The target is a bacterial protein containing a thioredoxin-like fold, and the sequence used here may be just one domain of it.

Target sequence: MNIEIFSSPGCGKCGHAKEALRKLADDLNNKLGDDKIHWREVDILEEIDHAVELGVMSTPSIAIDGELIFTSLPSAQKLRTELESRLERDGNNLSDAGSTT

Starting design, a 94-residue minibinder: SPALRRIMRLKFELYIYGLKEMIEAMKKAAKELGSEEDKKEVKRLKKELEKLEEMSEGLEDEEKMEEILRKFRELMIKQFEKLKELEARVAAAQ

Folding the sequences together gives this model.
């Protein structure tokens, strides 16, 4: 799973969005015992062709596997729910690491 | 081509968005430093952005649109340099 968070210099909400994504990615990768979530920050002005191609019009915006999913700062819970849902669709088990199997 | 002109207009909009956010960050930093010289420089950069925004409106000539994109990029570099300078000085003052 490759996540891109689109930011701009001086974006007031982008710092919080990056930190929320970092914590969530670390937590989920630890639960999975594997580096399944990769993320990067994309500056919209430095990579303007890429940002336009994905339809980014504001920051922060979040793309997952090349698809623009959030066009504003989601709540931490909304972001977690989206990532967990995608991981489970990909065949990962997040609900019970303490299973007898 | 109409597709190319549409892409260039979307780039105009995204440049304007990002450069306006940088202006606001520079204004905040200049105010925190209490620097009238920096406040004046930020005002000059803001006026340059407003001029480019006006020049970008209603363009249909692809050559002219490319010229305006180059000017947005040049202004972006100026604003990046100024913002980094201001932020470093704010951090040093803390």
């Amino acid at each position: 799973m490759n996540i891109e968070i689109f930011s701009s210099p001086g974006c007031g909400k982008c710092g919080h969005a990056k930190e929320a994504l970092r914590k969530l990615a670390d937590d989920l990768n630890n639960k999975l015992g594997d580096d399944k979530i990769h993320w990067r920050e994309v500056d919209i002005l430095e990579e303007i062709d890429h940002a336009v191609e994905l339809g980014v019009m504001s920051t922060p915006s979040i793309a997952i596997d090349g698809e623009l999913i959030f066009t504003s700062l989601p709540s931490a819970q909304k972001l977690r729910t989206e990532l967990e849902s995608r991981l489970e669709r990909d065949g990962n088990n997040l609900s019970d690491a303490g299973s007898t199997t | 081509s109409p597709a190319l002109r549409r892409i260039m207009r979307l780039k105009f909009e995204l440049y304007i968005y990002g450069l306006k956010e940088m202006i606001e960050a520079m204004k905040k930093a200049a105010k925190e430093l209490g620097s009238e010289e920096d406040k004046k420089e930020v005002k000059r950069l803001k006026k340059e952005l407003e001029k480019l925004e006006e020049m970008s409106e209603g363009l249909e000539d692809e050559e002219k649109m490319e010229e305006i994109l180059r000017k947005f990029r040049e202004l972006m570099i100026k604003q990046f340099e100024k913002l980094k300078e201001l932020e470093a000085r704010v951090a040093a003052a803390q």

The site on the target has a helical part, where hydrophobic I44, L45, I48, A51 and V52 sit beside acidic D49, and two loop stretches, S8 to C11 and V56 to T59. Every structure and binding outcome here is a prediction, with no experimental measurement behind it.

The binder starts with most of its contacts on helix 1. Its L10, L14 and Y15 cover the target's helical patch, K11 forms a salt bridge with target D49, and E13, Y17, E21 and M22 meet the loops. From helix 3, M76 reaches target L45, while F80 and L83 rest on target P9. Each variant is made from, and compared with, the best design so far, called the template. Edited positions always belong to the binder.

K11→E + E13→R, when placed in the template, shifts predicted binding very unfavorably. Binder K11 lies against target I48 and pairs with D49, whereas glutamate touches target V52 and puts a negative charge next to D49. Position 13 contacts target M57 either way. Turning attraction into repulsion is the likely cost, although the pair does not isolate it.

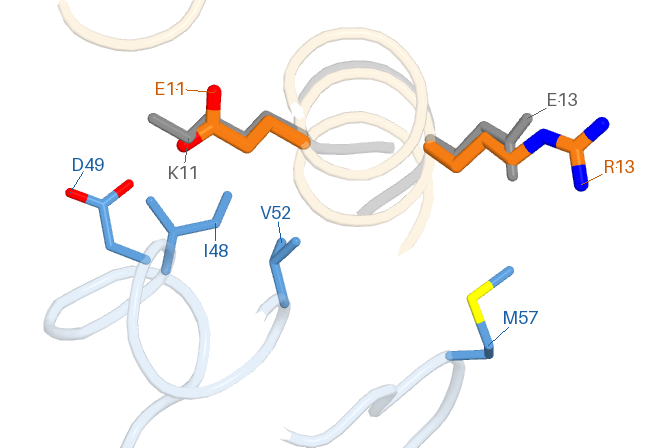
K11→E + E13→R near target I48, D49, V52 and M57, with old side chains gray, new ones orange and target residues blue. Only one of the repeated predictions is pictured each time, with dashes for its possible hydrogen bonds; only those that persist from model to model count as bonds in the text.

Against the target, the K11→R + Y15→W form is predicted to perform worse than the template. Arginine keeps the salt bridge to target D49 but gives up lysine's packing against I48. Tryptophan covers target L45 and I48, as tyrosine does. The lost packing or the bulkier ring could be responsible.

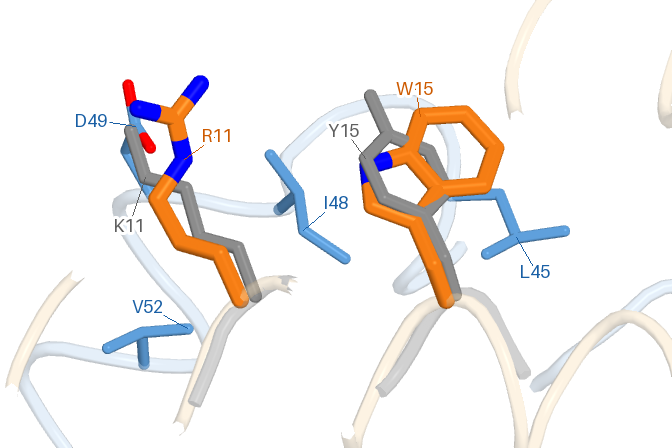
K11→R + Y15→W beside target L45, I48, D49 and V52.

With mutant E81→F, modelled target binding is enhanced, and the edit is carried forward. Position 81, on helix 3, makes no lasting contact with the target as either residue. Elsewhere, binder E21 gains contact with target G10, but the contacts offer no direct explanation for the improvement.

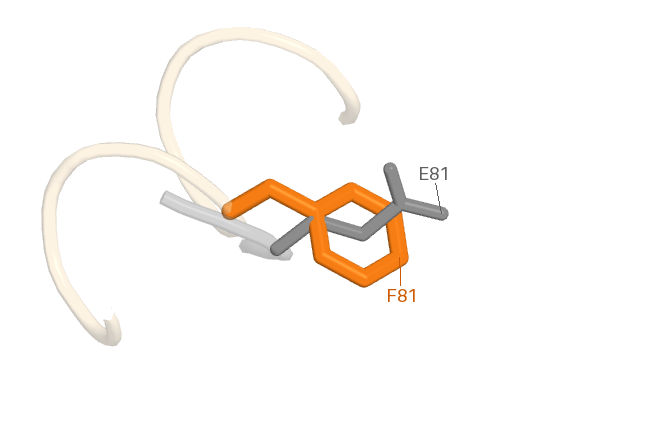
E81→F, with no target residue near enough to be drawn.

The E13→Q + A25→L variant shows far poorer predicted binding. Glutamine stays on target M57, and leucine presses against target G10, which alanine only grazes. Meanwhile binder L14 loses target I44, and binder F80 and L83 both leave target P9. Extra bulk at position 25 may prop the binder away from the loop, though the two edits are not separated.

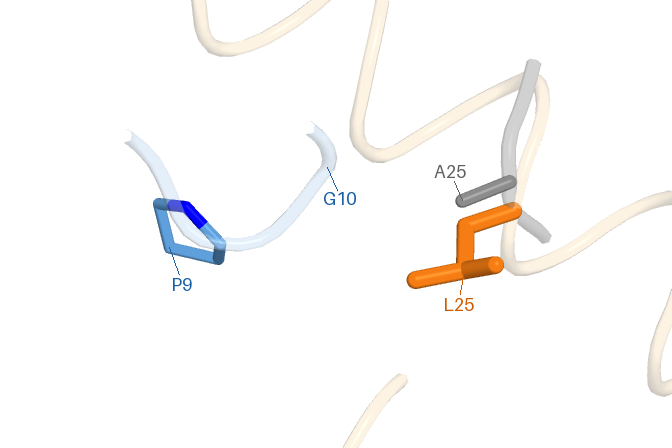
A25→L next to target P9 and G10.

Introduce I7→T + E21→L and the result is an improvement in computed binding, so both edits enter the template. Position 7 only brushes target V52 before and after. At position 21, glutamate's hydrogen bonds to target S8 and T59 give way to leucine packed against G10 and C11. Binder Y17 and L19 gain target I44 and L45 respectively, while binder L14 loses target A51 and binder F80 loses target P9. Plausibly, covering this loop with a nonpolar group avoids the cost of stripping water from a carboxylate.

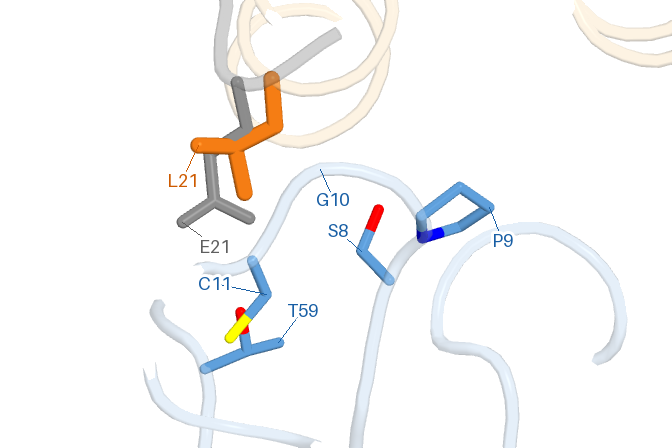
E21→L among target S8, P9, G10, C11 and T59.

Placed in the template, G18→V + L21→E shifts predicted binding unfavorably. Valine fills space against target S8, I44 and L45, which glycine hardly reaches, and glutamate restores the hydrogen bonds to target S8 and T59. Binder F80 regains target P9, but binder Y17 and L19 lose their recent contacts. The restored hydrogen bonds do not rescue the pair, which fits a preference for leucine at position 21 and leaves valine's own effect open.

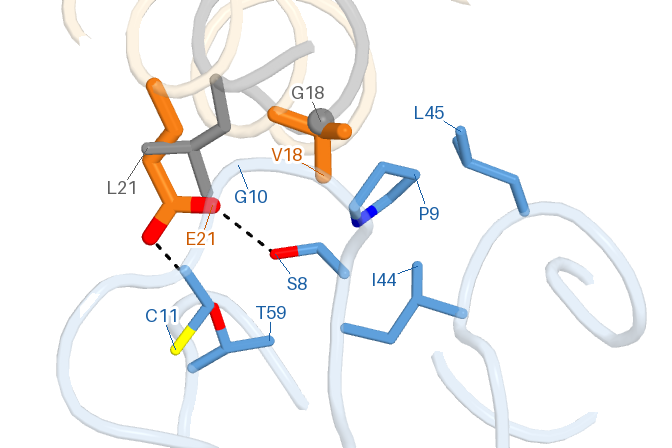
G18→V + L21→E with target S8 to C11, I44, L45 and T59.

The I77→E + F81→N form is expected to perform on a par with the template against the target, and is not kept. Neither helix 3 position holds a steady contact with the target, whether hydrophobic or polar. This suggests that the earlier gain at position 81 does not depend on an aromatic ring.

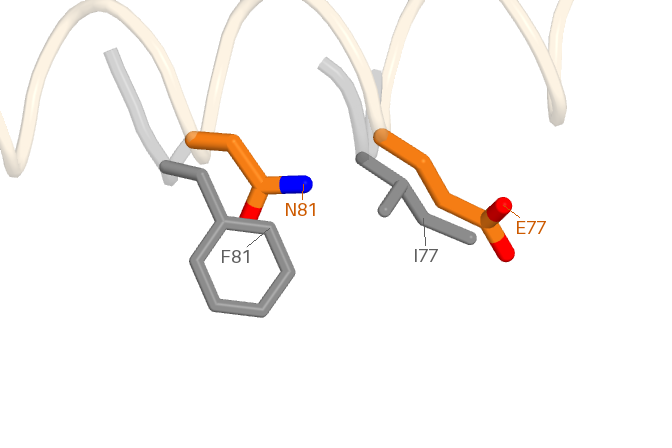
I77→E + F81→N, with no target residue within drawing range.

For mutant L14→M + M76→K, predicted target binding is preserved. Methionine at position 14 keeps target I44 and I48 and trades M57 for A51 and V56. Lysine at position 76 still lies on target L45 and adds a salt bridge to target E46. An exposed salt bridge often contributes little, though the edits might also offset each other. The template is unchanged.

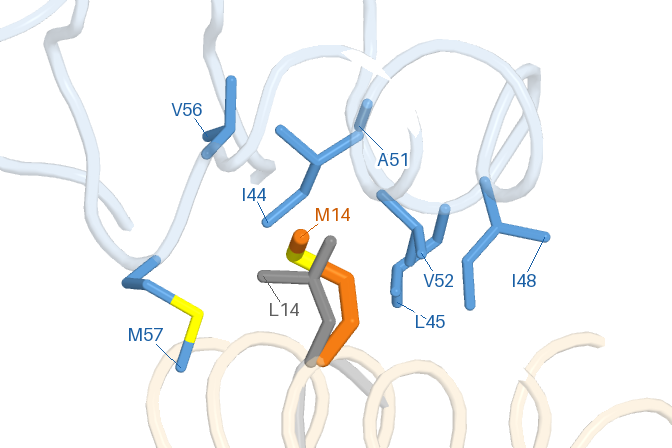
L14→M amid target I44, I48, A51, V56 and M57.

The G18→F + L21→D variant shows much poorer computed binding. It cannot be placed reliably on the target, so only the old contacts can be read. Binder G18 lies close to target S8, I44 and L45, where a phenyl ring may not fit, and aspartate puts a charge where leucine covers target G10 and C11. Either could disrupt the interface.

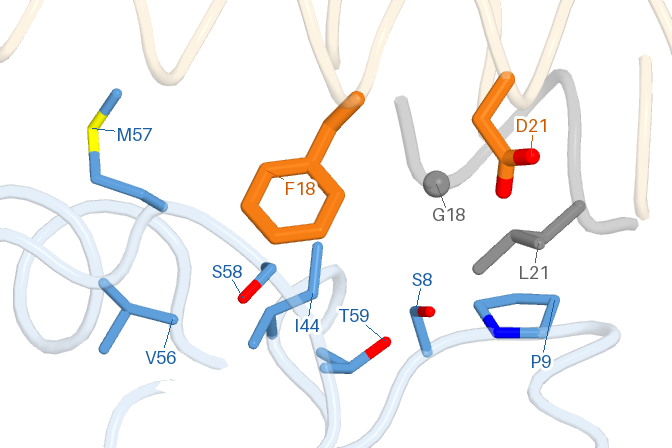
G18→F + L21→D with target S8, P9, I44 and V56 to T59.

Introduce L21→Q and what follows is a decline in predicted binding. Leucine sits snugly on target G10 and C11, while glutamine only skims S8 to C11 and T59. Binder L14 picks up target A51, without making up the difference. This single edit shows that position 21 matters, probably because a nonpolar side chain settles better against the loop.

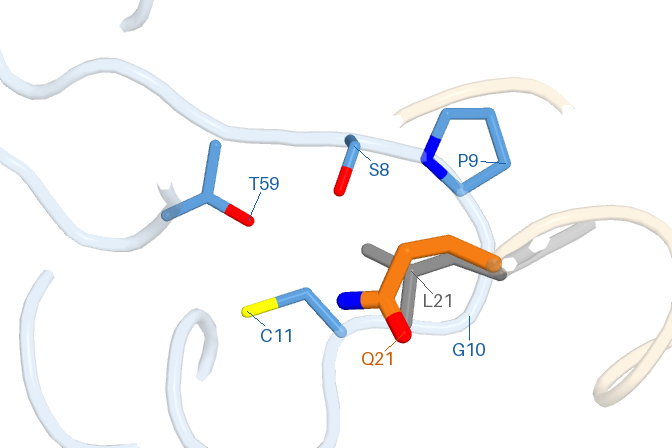
L21→Q facing target S8 to C11 and T59.

G18→V + M76→A, when placed in the template, shifts modelled binding favorably, and both edits are kept. Valine packs against target S8 and L45, and alanine retains contact with L45 despite its size. Binder F80 returns to target P9, although binder K11, Y17 and L19 lose target I48, I44 and L45 respectively. Valine now has L21 as a neighbor instead of glutamate, and trimming position 76 may give it room. Neither edit can take the credit alone.

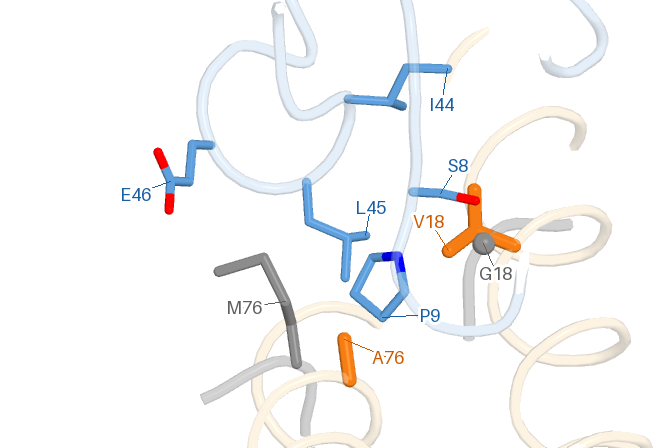
G18→V + M76→A around target S8, P9, I44, L45 and E46.

Against the target, the Y17→T + L21→Q form is computed to perform worse than the template. Tyrosine lies across target S58 and T59 and hydrogen-bonds to the T59 backbone, whereas the short threonine merely grazes target M57. Glutamine exchanges packing on target C11 for a hydrogen bond to T59, and binder K11 regains target I48. Since L21→Q is unfavorable alone in the previous template, the cost of losing tyrosine is uncertain.

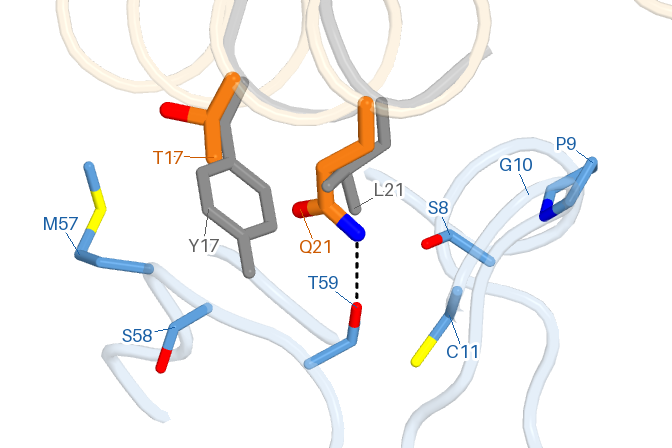
Y17→T + L21→Q with target S8 to C11 and M57 to T59.

In mutant E13→V + V18→L, predicted target binding is diminished. Position 13 remains on target M57. Leucine at position 18 adds target I44 to valine's contacts, but binder Y15 and A76 come off target L45 as binder F80 gains it. The larger side chain may crowd its neighbors around L45, though a cost from E13→V cannot be excluded.

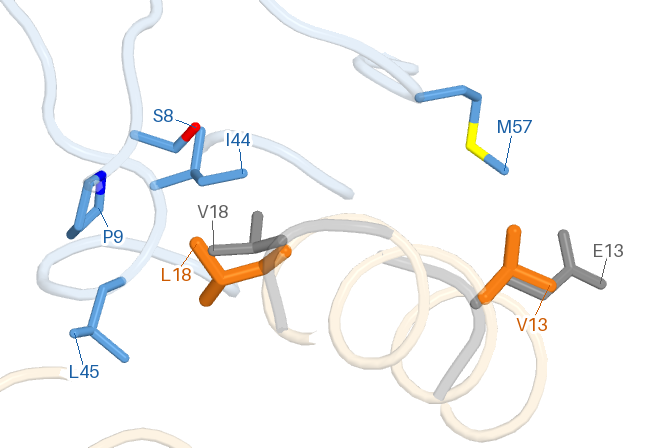
E13→V + V18→L near target S8, P9, I44, L45 and M57.

The E13→R variant shows essentially unchanged predicted binding and is not adopted. Both side chains rest against target M57, probably through their aliphatic stems, so the sign of the charge seems unimportant. This points to K11→E as the main cost in the first variant, although the template has changed since then.

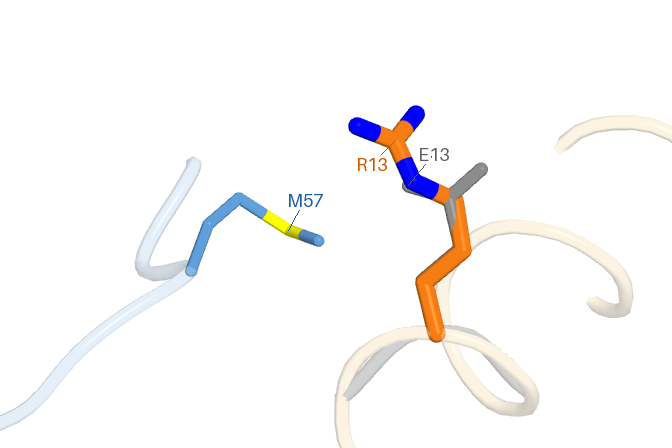
E13→R beside target M57.

Introduce M22→Q + A25→K and the prediction is a steep decline in binding, with no dependable bound arrangement. In the template, binder M22 covers target P9, and binder A25 just reaches target G10. Glutamine makes the proline's partner polar, and lysine brings length and charge close to the loop. Both variants that enlarge position 25 fare badly, but each carries a second edit.

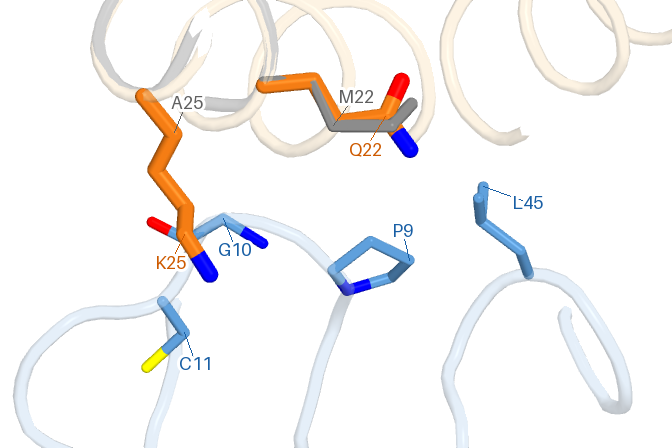
M22→Q + A25→K laid onto the template's pose, with target P9, G10, C11 and L45.

L14→R + Y17→K, once in the template, shifts expected binding very unfavorably. No convincing complex emerges. Binder L14 normally nests among target I44, I48, V56 and M57, a hydrophobic pocket likely to resist a charged group. Lysine also removes the tyrosine that lies on target S58 and T59 and bonds to the backbone there.

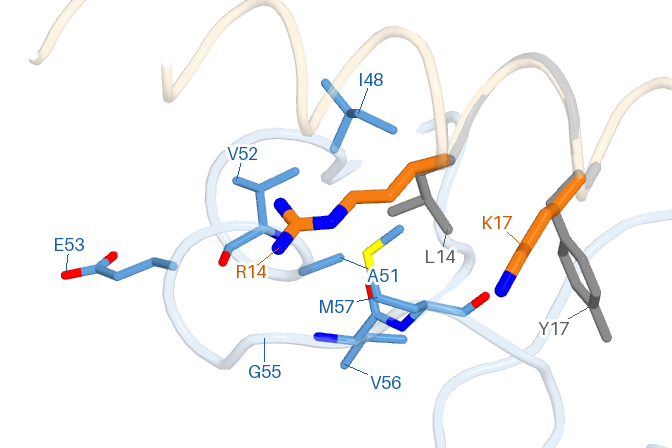
L14→R + Y17→K overlaid on the template's pose, near target I48, A51, V52, V56 and M57.

The T7→L form is predicted to perform about as well as the template against the target, so threonine stays. Either residue makes only glancing contact with target V52. Position 7 appears too peripheral for added hydrophobic surface to help.

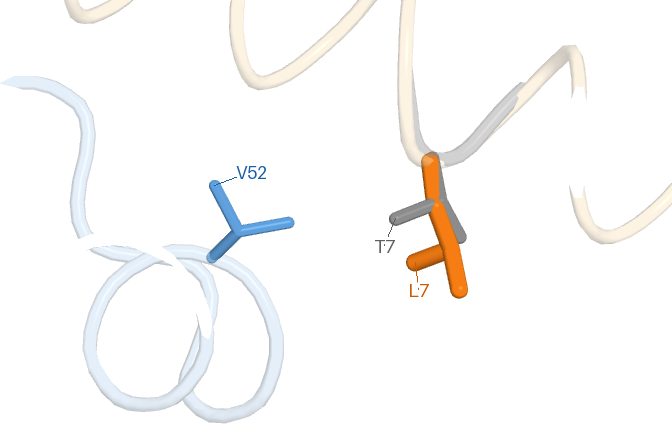
T7→L near target V52.

With mutant L14→F, computed target binding is greatly diminished, and the binder's placement becomes uncertain. Phenylalanine is hydrophobic too, so the likely problem is shape. The pocket formed by target I44, I48, V56 and M57 takes leucine, and flexible methionine in an earlier pair, but seems unable to accommodate a broad, rigid ring.

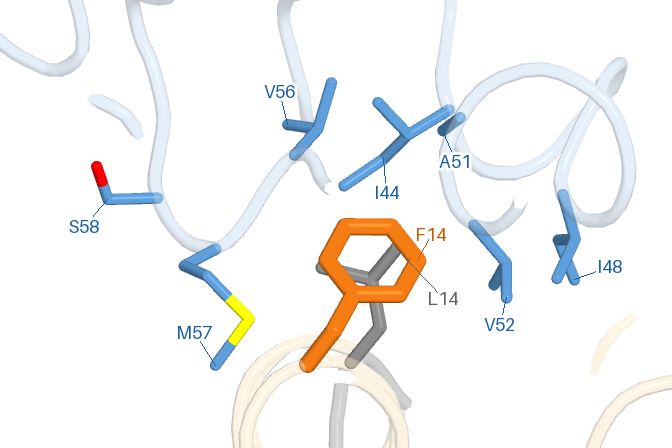
L14→F among target I44, I48, A51, V52, V56 and M57.

The L83→R variant shows far poorer modelled binding. Arginine still touches target P9, but binder F80 loses that proline and binder A76 loses target L45. A long, charged side chain here appears to disturb how helix 3 sits on the target.

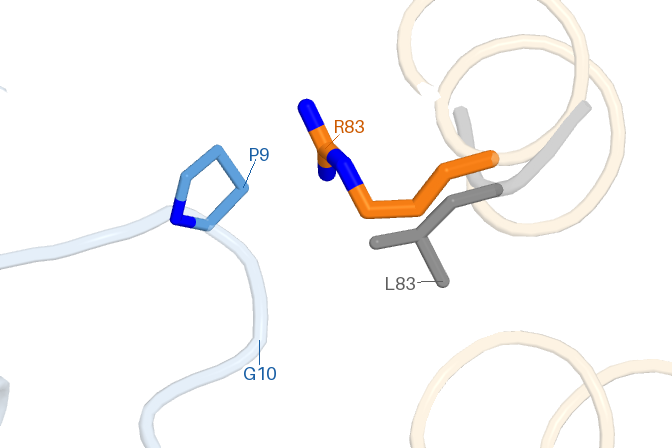
L83→R next to target P9 and G10.

The best design of the series carries I7→T + G18→V + E21→L + M76→A + E81→F. It ranks far above the start in predicted binding, and its interface is modelled with confidence.

Final sequence: SPALRRTMRLKFELYIYVLKLMIEAMKKAAKELGSEEDKKEVKRLKKELEKLEEMSEGLEDEEKMEEILRKFRELAIKQFFKLKELEARVAAAQ

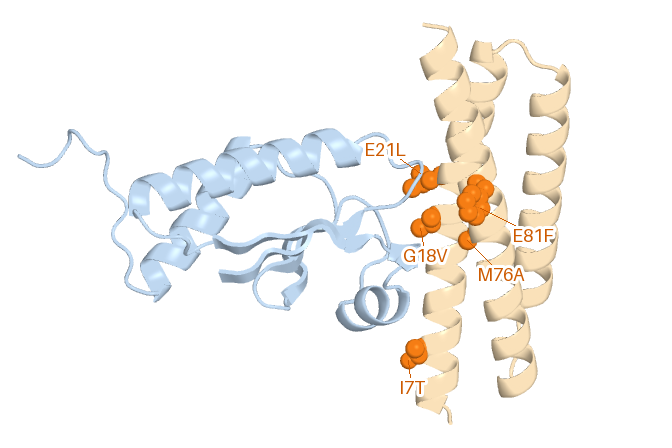
The whole final complex, with the target pale blue, the binder pale orange and side chains that differ from the start as orange spheres.

The predictions favor a binder with a closely fitted, mostly nonpolar face. On helix 1, that means leucine at position 14 in the pocket of target I44, I48, V56 and M57, and leucine at position 21 against target C11, even at the expense of hydrogen bonds. Valine at position 18 together with alanine at 76 suits target L45, which binder Y15 also covers. Target P9 is best served by hydrophobic partners, here binder M22, F80 and L83, with the most direct evidence for L83. The favored design also keeps two polar anchors, binder K11 paired with target D49 and binder Y17 bonded to the backbone of target T59, although neither is tested alone.

Binder positions 7, 13, 77 and 81 each tolerate some substitution, though phenylalanine ranks above glutamate at 81 for unclear reasons. The predictions argue most clearly against phenylalanine at 14, glutamine at 21 and arginine at 83. Paired edits also suggest avoiding an acid at 11 or 21, a charge at 14, and side chains larger than valine at 18 or alanine at 25.